A tryptophan set among arginines and a lysine is the most distinctive residue of this site, which lies mostly on the strands of a bacterial WGR domain-containing protein. The binder was a helical minibinder of 91 residues. All structures and binding outcomes here were computed, and none was measured.

Target: MDFEQAPDSFGYIVFDRTDREADARRFYMIAWQSTLLDDGAVVRVFGRKGRWKRIITTPYPSLQAAWPLIRATVKTRLRHQYRIVESG

Starting binder: NDEDEAKEALGELLGAILLALIKSTPSLLRQYRSVKATKSKSPAKKEAVASLASMHNTARSMVLKVLKEMEENKDDNDDDDKEEAEEAALQ

Backbone model:
Amino acid sequence: MDFEQAPDSFGYIVFDRTDREADARRFYMIAWQSTLLDDGAVVRVFGRKGRWKRIITTPYPSLQAAWPLIRATVKTRLRHQYRIVESG
Amino acid sequence: NDEDEAKEALGELLGAILLALIKSTPSLLRQYRSVKATKSKSPAKKEAVASLASMHNTARSMVLKVLKEMEENKDDNDDDDKEEAEEAALQ
């Protein structure tokens, strides 16, 4: 995802990573949770599959305001060898 | 022991519920916006808009409740999760 401009809408992206030499199976999801008034929060959910997940919620007044965080997060996950397995 | 097993099972259940709700809410919002943007003034449109708004607000309320329950019951001893949380917090 290389959009510099925020899209009109964003739902979520799910990533995973499976290390063949490591026993870590990892899950990462980033989502935009908007109200009907277009403010909302970025919700990031991550951890090992089958384990309790960490959650970070960061409020923003709009998707446009949240987009730099979303874009940076997507770039970082791809750089860390996560693959996108689902989006909506 | 039974309490530890119940706590872990609750955490896994709440996590699964949270993910399902988070994945469904963008679709409800898109449907709401799509119906609202039509030029019809029919009673059917007004009813559909109200129903979609109610469904979206209910789903968001459930997300918030599950987040609150997970905060009270979270397991914070996973080293890999700590690294990701620290990186995310710096953003």
């Amino acid at each position: 995802m290389d959009f510099e401009q925020a899209p009109d809408s964003f739902g979520y992206i799910v990533f995973d990573r499976t290390d063949r030499e490591a026993d870590a199976r990892r899950f990462y999801m980033i989502a935009w949770q908007s109200t009907l008034l277009d403010d909302g929060a970025v919700v990031r959910v991550f951890g090992r599959k089958g384990r309790w997940k960490r959650i970070i919620t960061t409020p923003y007044p709009s998707l446009q305001a949240a987009w730099p965080l979303i874009r940076a997060t997507v770039k970082t996950r791809l750089r860390h060898q996560y693959r996108i397995v689902e989006s909506g | 022991n039974d309490e530890d097993e119940a706590k872990e099972a609750l955490g896994e259940l709440l996590g699964a519920i949270l993910l399902a709700l988070i994945k469904s809410t963008p679709s409800l919002l898109r449907q709401y916006r799509s119906v609202k943007a039509t030029k019809s003034k029919s009673p059917a449109k007004k009813e559909a808009v109200a129903s979609l708004a109610s469904m979206h607000n209910t789903a968001r309320s459930m997300v918030l409740k599950v987040l609150k329950e997970m905060e009270e019951n979270k397991d914070d001893n996973d080293d890999d999760d700590k690294e990701e949380a620290e990186e995310a917090a710096l953003q």

Replacements always refer to the binder, and each variant was compared with the template, the best design up to that point.

R60Y+V63I changed helix 2, where R60 hydrogen-bonded to the backbone of target Q33 and lay against T35, and V63 grazed Q33. Predicted binding was improved, making this the template. Y60 packed against Q33, I63 had no steady contact, and binder K7 and E8 reached target W52. The benefit may have come partly from that distant adjustment.

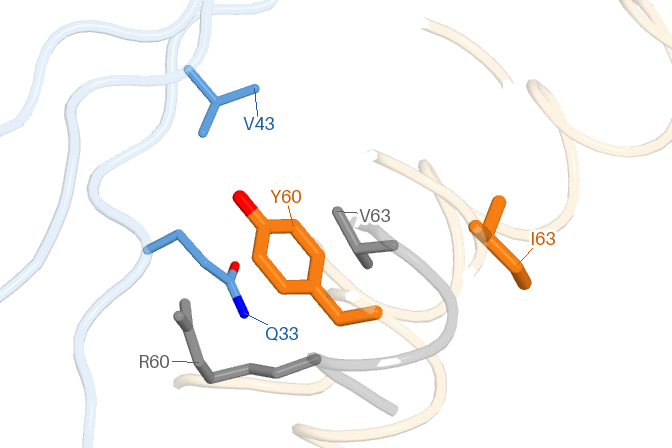
R60Y+V63I near target Q33 and V43, with the old binder overlaid on the new pose (old side chains gray, new ones orange, target residues blue). Each close-up shows one of several predicted models, with close polar atoms joined by dashes; a bond that most other predictions lack is treated as absent in the text.

In T25H+P26L+L64F, the original residues contacted target Q33, G11 and T57, respectively. Predicted binding was essentially unchanged, so the template stayed. H25 added a hydrogen bond to the target's S34 backbone and L26 reached Y12, while F64 made only glancing contact. The binder shifted and its K7 and E8 left target W52, perhaps cancelling the additions.

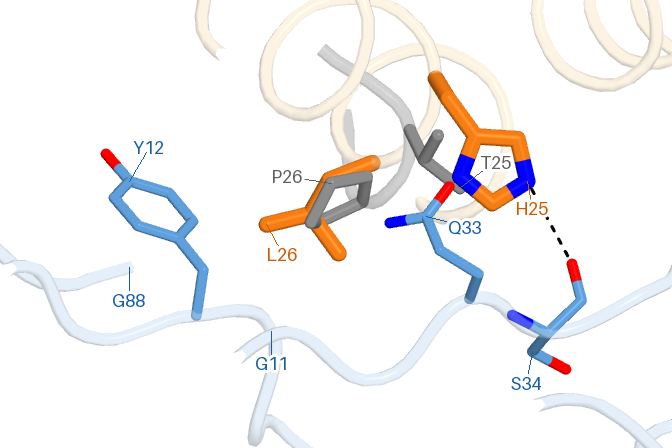
T25H+P26L with target G11, Y12, Q33, S34 and G88.

I22L+E84W+Q91T replaced an isoleucine lying on target M29 and V43, a glutamate touching Y28 and F46 and paired with R77, and a glutamine against L69. The result was a predicted gain, and all three were carried forward. In a shifted pose, L22 also reached target A31 and Q33, W84 rested on F46, and T91 made little contact. Better nonpolar coverage plausibly outweighed the lost salt bridge.

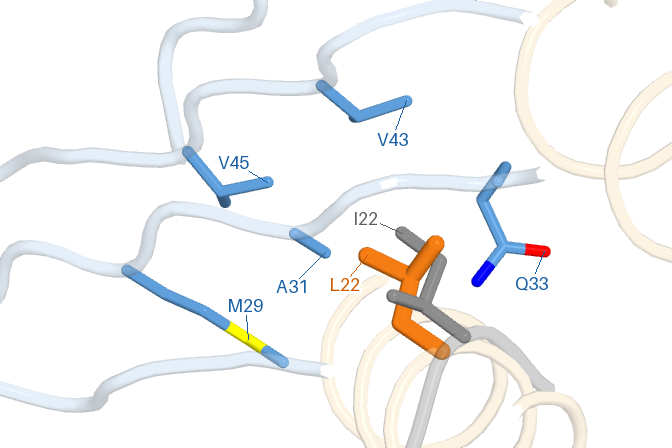
I22L with target M29, A31, Q33, V43 and V45.

Before L14G+L18N+T91N, L14 brushed target W52, L18 packed against I55, and T91 skimmed R44 and L69. A large predicted loss followed. Neither G14 nor N18 held a steady contact, N91 only grazed a target helix, and the binder moved. Removing two leucines probably cost hydrophobic packing, and glycine may have loosened helix 1.

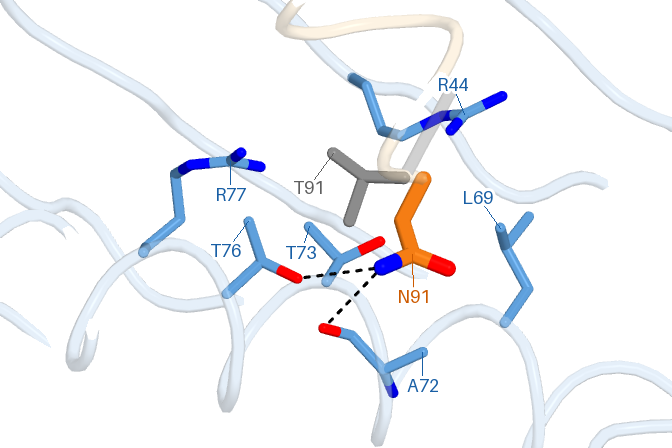
T91N with target R44, L69, A72, T73, T76 and R77.

R30Q+H56Q altered an arginine in slight contact with target S9 and G88, and a histidine that bonded to the S34 backbone and leaned on L36. Predicted binding was reduced. Q56 kept both interactions and Q30 lost only marginal ones, so the contacts offer little explanation.

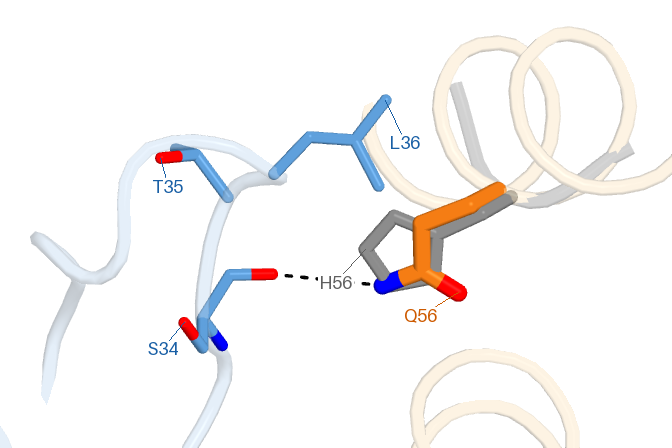
H56Q with target S34, T35 and L36.

K74V+W84E involved a loop lysine at the edge of target W52 and the helix 3 tryptophan on F46. This gave a predicted loss. V74 remained peripheral, while E84 touched F46, paired with R77 and hydrogen-bonded to Y82. Those polar contacts may have been worth less than an aromatic ring, although binder K7 also lost its backbone bond to target W52.

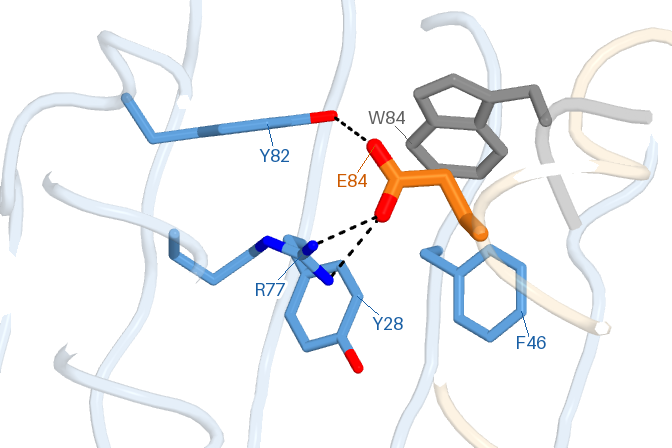
W84E with target Y28, F46, R77 and Y82, the old binder overlaid on the new pose.

H56T+K74V+W84E combined the same pair with replacement of the histidine contacting target S34 and L36. Predicted binding fell below the template's. In a shifted pose, T56 kept L36 but lacked the S34 bond, V74 met K53, and E84 contacted F46 and Y82. The missing tryptophan was again a possible cause.

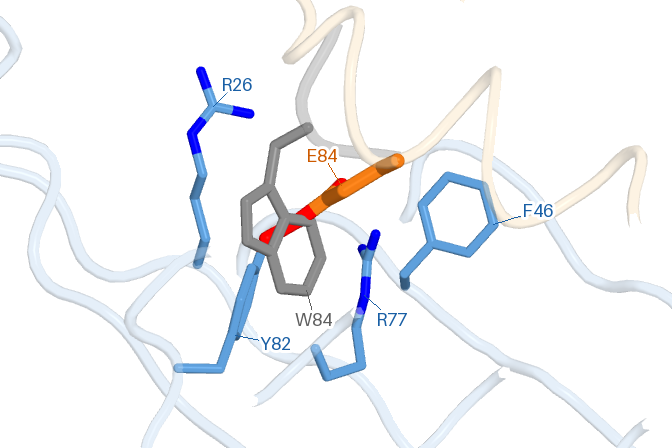
W84E with target R26, F46, R77 and Y82, the old binder overlaid on the new pose.

In T25H+P26L+A88L, T25 had hydrogen-bonded to target Q33, P26 had touched G11, and A88 had sat on F46. Predicted binding was improved, and this became the template. H25 bonded to the target's S34 backbone, L26 covered G11, Y12 and G88, and L88 stayed on F46. The pose shifted, letting the backbone of binder G11 bond to target W52. Since T25H+P26L had earlier been part of a neutral variant, the difference could reflect L88, the absence of F64, or the newer template.

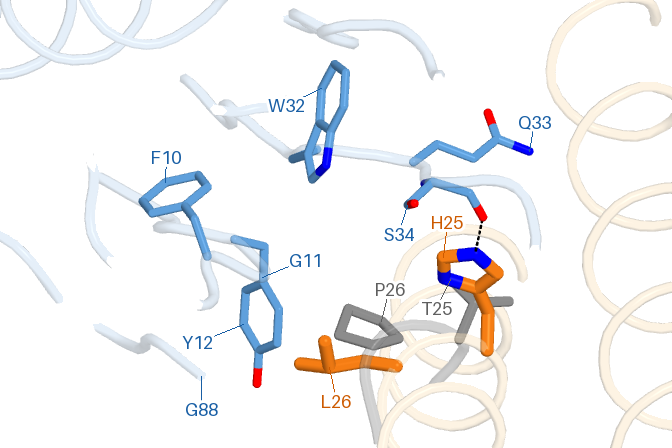
P26L+T25H with target F10, G11, Y12, W32, Q33, S34 and G88.

G11V+M70L changed the glycine bonded to target W52 and a methionine packed against W52 and I55. Predicted binding was greatly reduced. L70 preserved the methionine's contacts, but V11 met W52 without the hydrogen bond. A branched side chain may have prevented the close backbone approach that glycine allowed.

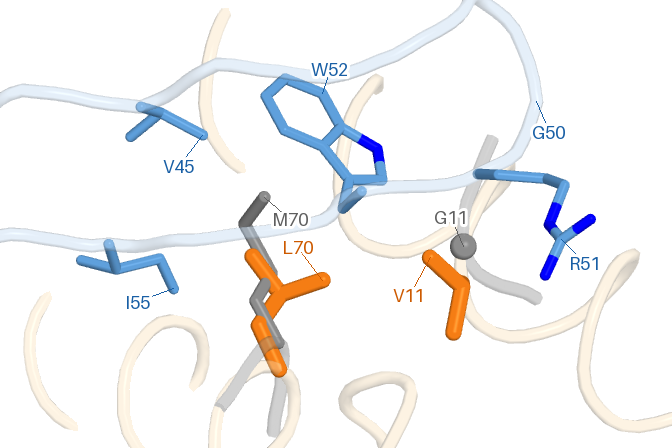
M70L+G11V with target V45, G50, R51, W52 and I55.

With E8W+D81E, the outgoing residues were a glutamate against target R51 and an aspartate paired with K53. The predicted loss was large. W8 packed on target G50 and R51, E81 switched to R54, and binder G11 lost its bond to target W52. Either replacement could have disturbed the fit along this basic strand.

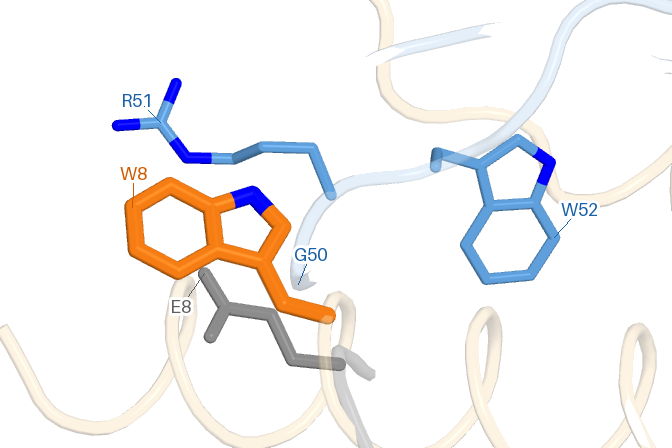
E8W with target G50, R51 and W52.

E8A+L22I+L67F replaced the same glutamate, a leucine on target M29 and A31, and another on V43. Predicted binding dropped sharply. I22 kept its partners and F67 additionally reached target I55 and T57, but A8 hardly met R51. The bond from binder G11 to target W52 disappeared, which may have outweighed the extra packing.

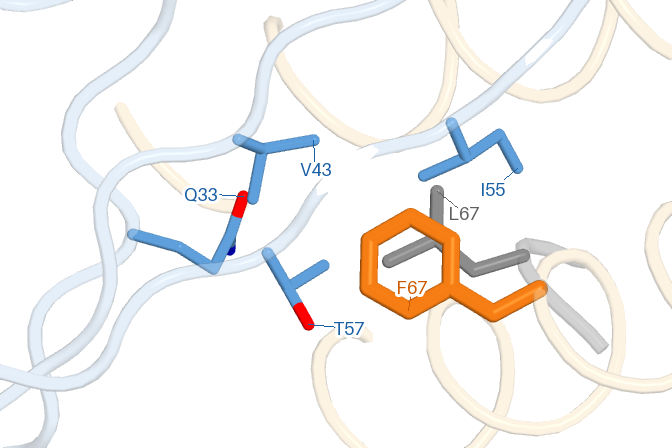
L67F with target Q33, V43, I55 and T57.

K23E+L64I reversed the charge of a lysine that lay on target Y12 and paired with E86, and swapped a leucine grazing Q33. Predicted binding held about level, and the template was retained. E23 hydrogen-bonded to Y12, possibly offsetting repulsion from E86, while I64 stayed marginal. The salt bridge appeared dispensable.

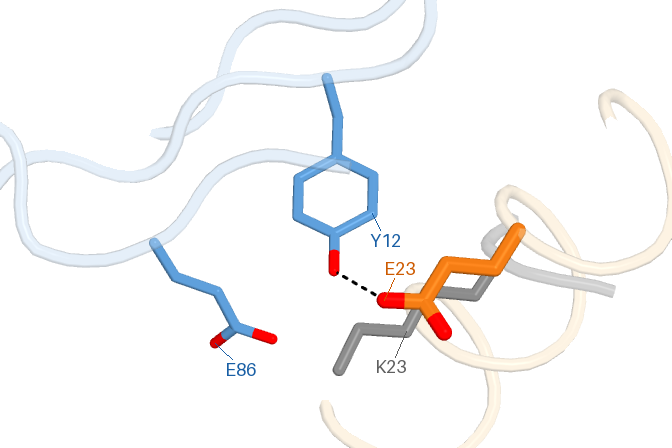
K23E with target Y12 and E86.

Ahead of E8N+L22G+R33K, E8 touched target R51, L22 covered M29 and A31, and binder R33 bonded to target S34 and D38. The variant showed a large predicted loss. N8 still reached R51 and K33 kept the D38 salt bridge, but G22 had no steady contact. The binder shifted, and its G11 and M70 let go of target W52. Emptying a hydrophobic contact probably contributed.

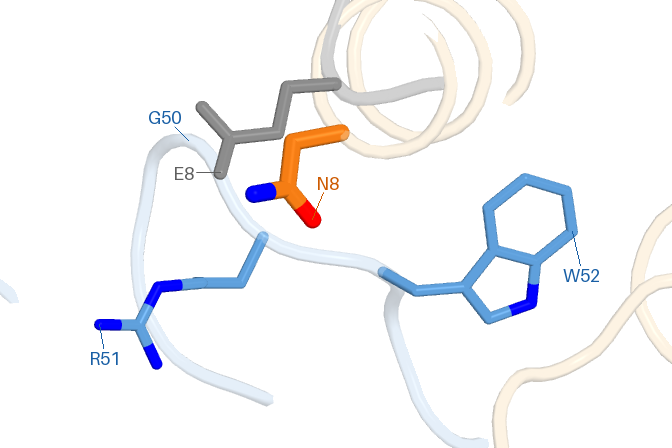
E8N with target G50, R51 and W52.

E12K+H25L+Y60H changed a glutamate against target K49, a histidine on Q33 and S34, and a tyrosine spanning Q33 to T35. There was no appreciable change in predicted binding, and nothing was carried forward. K12 still touched K49, L25 kept only Q33, and H60 hydrogen-bonded to Q33. New packing by binder L18 and L19 on target M29 may have balanced the lost S34 bonds.

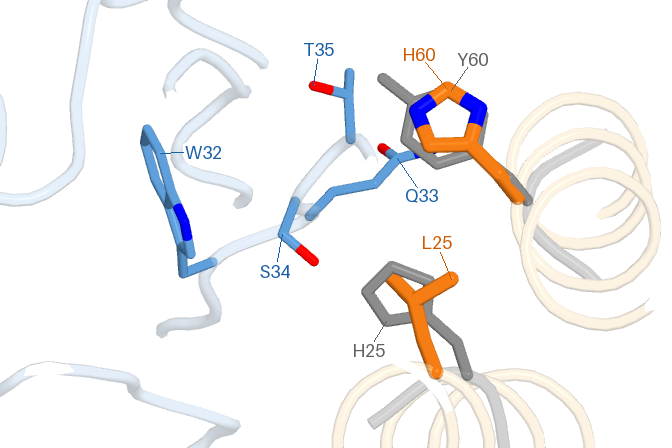
Y60H+H25L with target W32, Q33, S34 and T35.

In I63L+E87Q, the isoleucine had touched target Q33, while the glutamate had paired with R26, bonded to Y82 and packed against Y28 and F46. Predicted binding was much reduced. L63 stayed on Q33, but Q87 traded R26 and Y82 for bonds to Y28 and R44. The pose shifted and binder G11 lost target W52, suggesting that the charge had helped hold the binder in place.

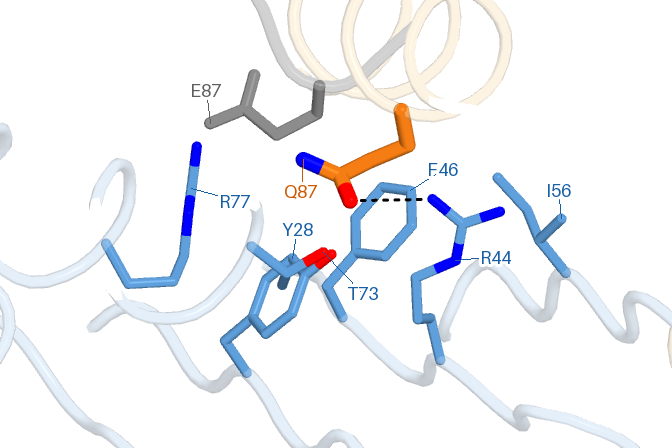
E87Q with target Y28, R44, F46, I56, T73 and R77.

E8T+H25L+A53L replaced residues that touched target R51, lay on Q33 and S34, and skimmed L36, respectively. A large predicted loss resulted. T8 moved to target G50, L25 kept only Q33, L53 packed on L36, and binder G11 lost its bond to target W52. H25L had been tolerated in another combination, which casts more suspicion on the other two replacements.

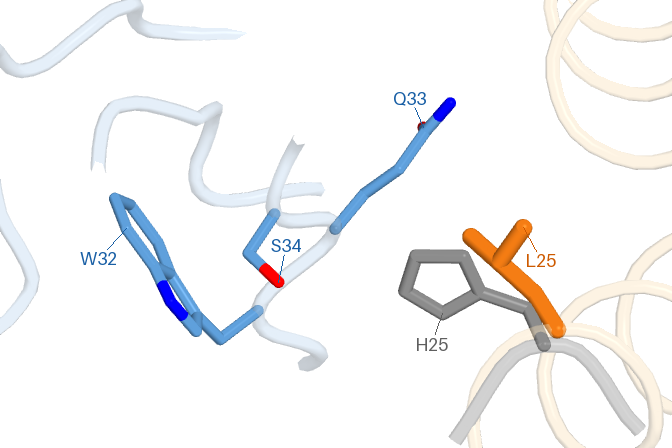
H25L with target W32, Q33 and S34.

The best design overall came from the T25H+P26L+A88L variant. It carried I22L+T25H+P26L+R60Y+V63I+E84W+A88L+Q91T, with a large predicted gain over the start and a confidently modelled interface.

Final binder: NDEDEAKEALGELLGAILLALLKSHLSLLRQYRSVKATKSKSPAKKEAVASLASMHNTAYSMILKVLKEMEENKDDNDDDDKEWAEELALT

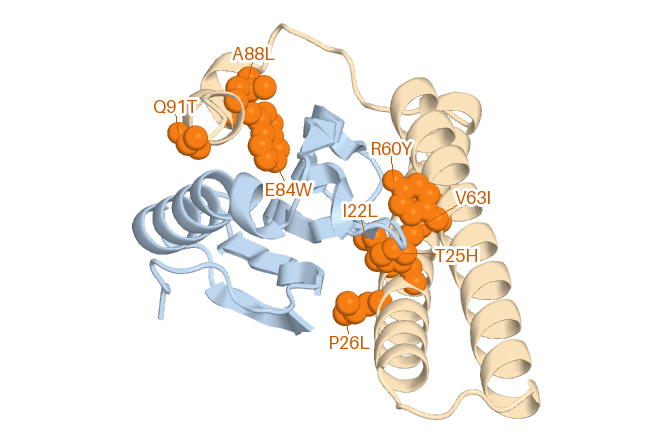
The final complex, with the target pale blue, the binder pale orange, and side chains that differ from the start as orange spheres.

The predictions favored nonpolar side chains on the target's strands: binder L22 on M29 and A31, L26 at Y12, M70 on W52 and I55, and W84 and L88 on F46. Around target Q33 to L36, they favored rings able to pack or hydrogen-bond, as in binder H25, H56 and Y60, with some latitude at 25 and 60. Acidic residues suited the basic patches, with binder E8 at target R51, D81 at K53 and E87 at R26, whereas charge seemed less important at binder positions 12 and 23.

Because replacements came in groups, these preferences remain inferences. The most consistent was for glycine at binder position 11, whose backbone bond to target W52 was missing in every large predicted loss from the final template. The predictions argued against adding bulk there, replacing E8, neutralizing E87, or exchanging the interface leucines of helix 1 for glycine or a polar residue.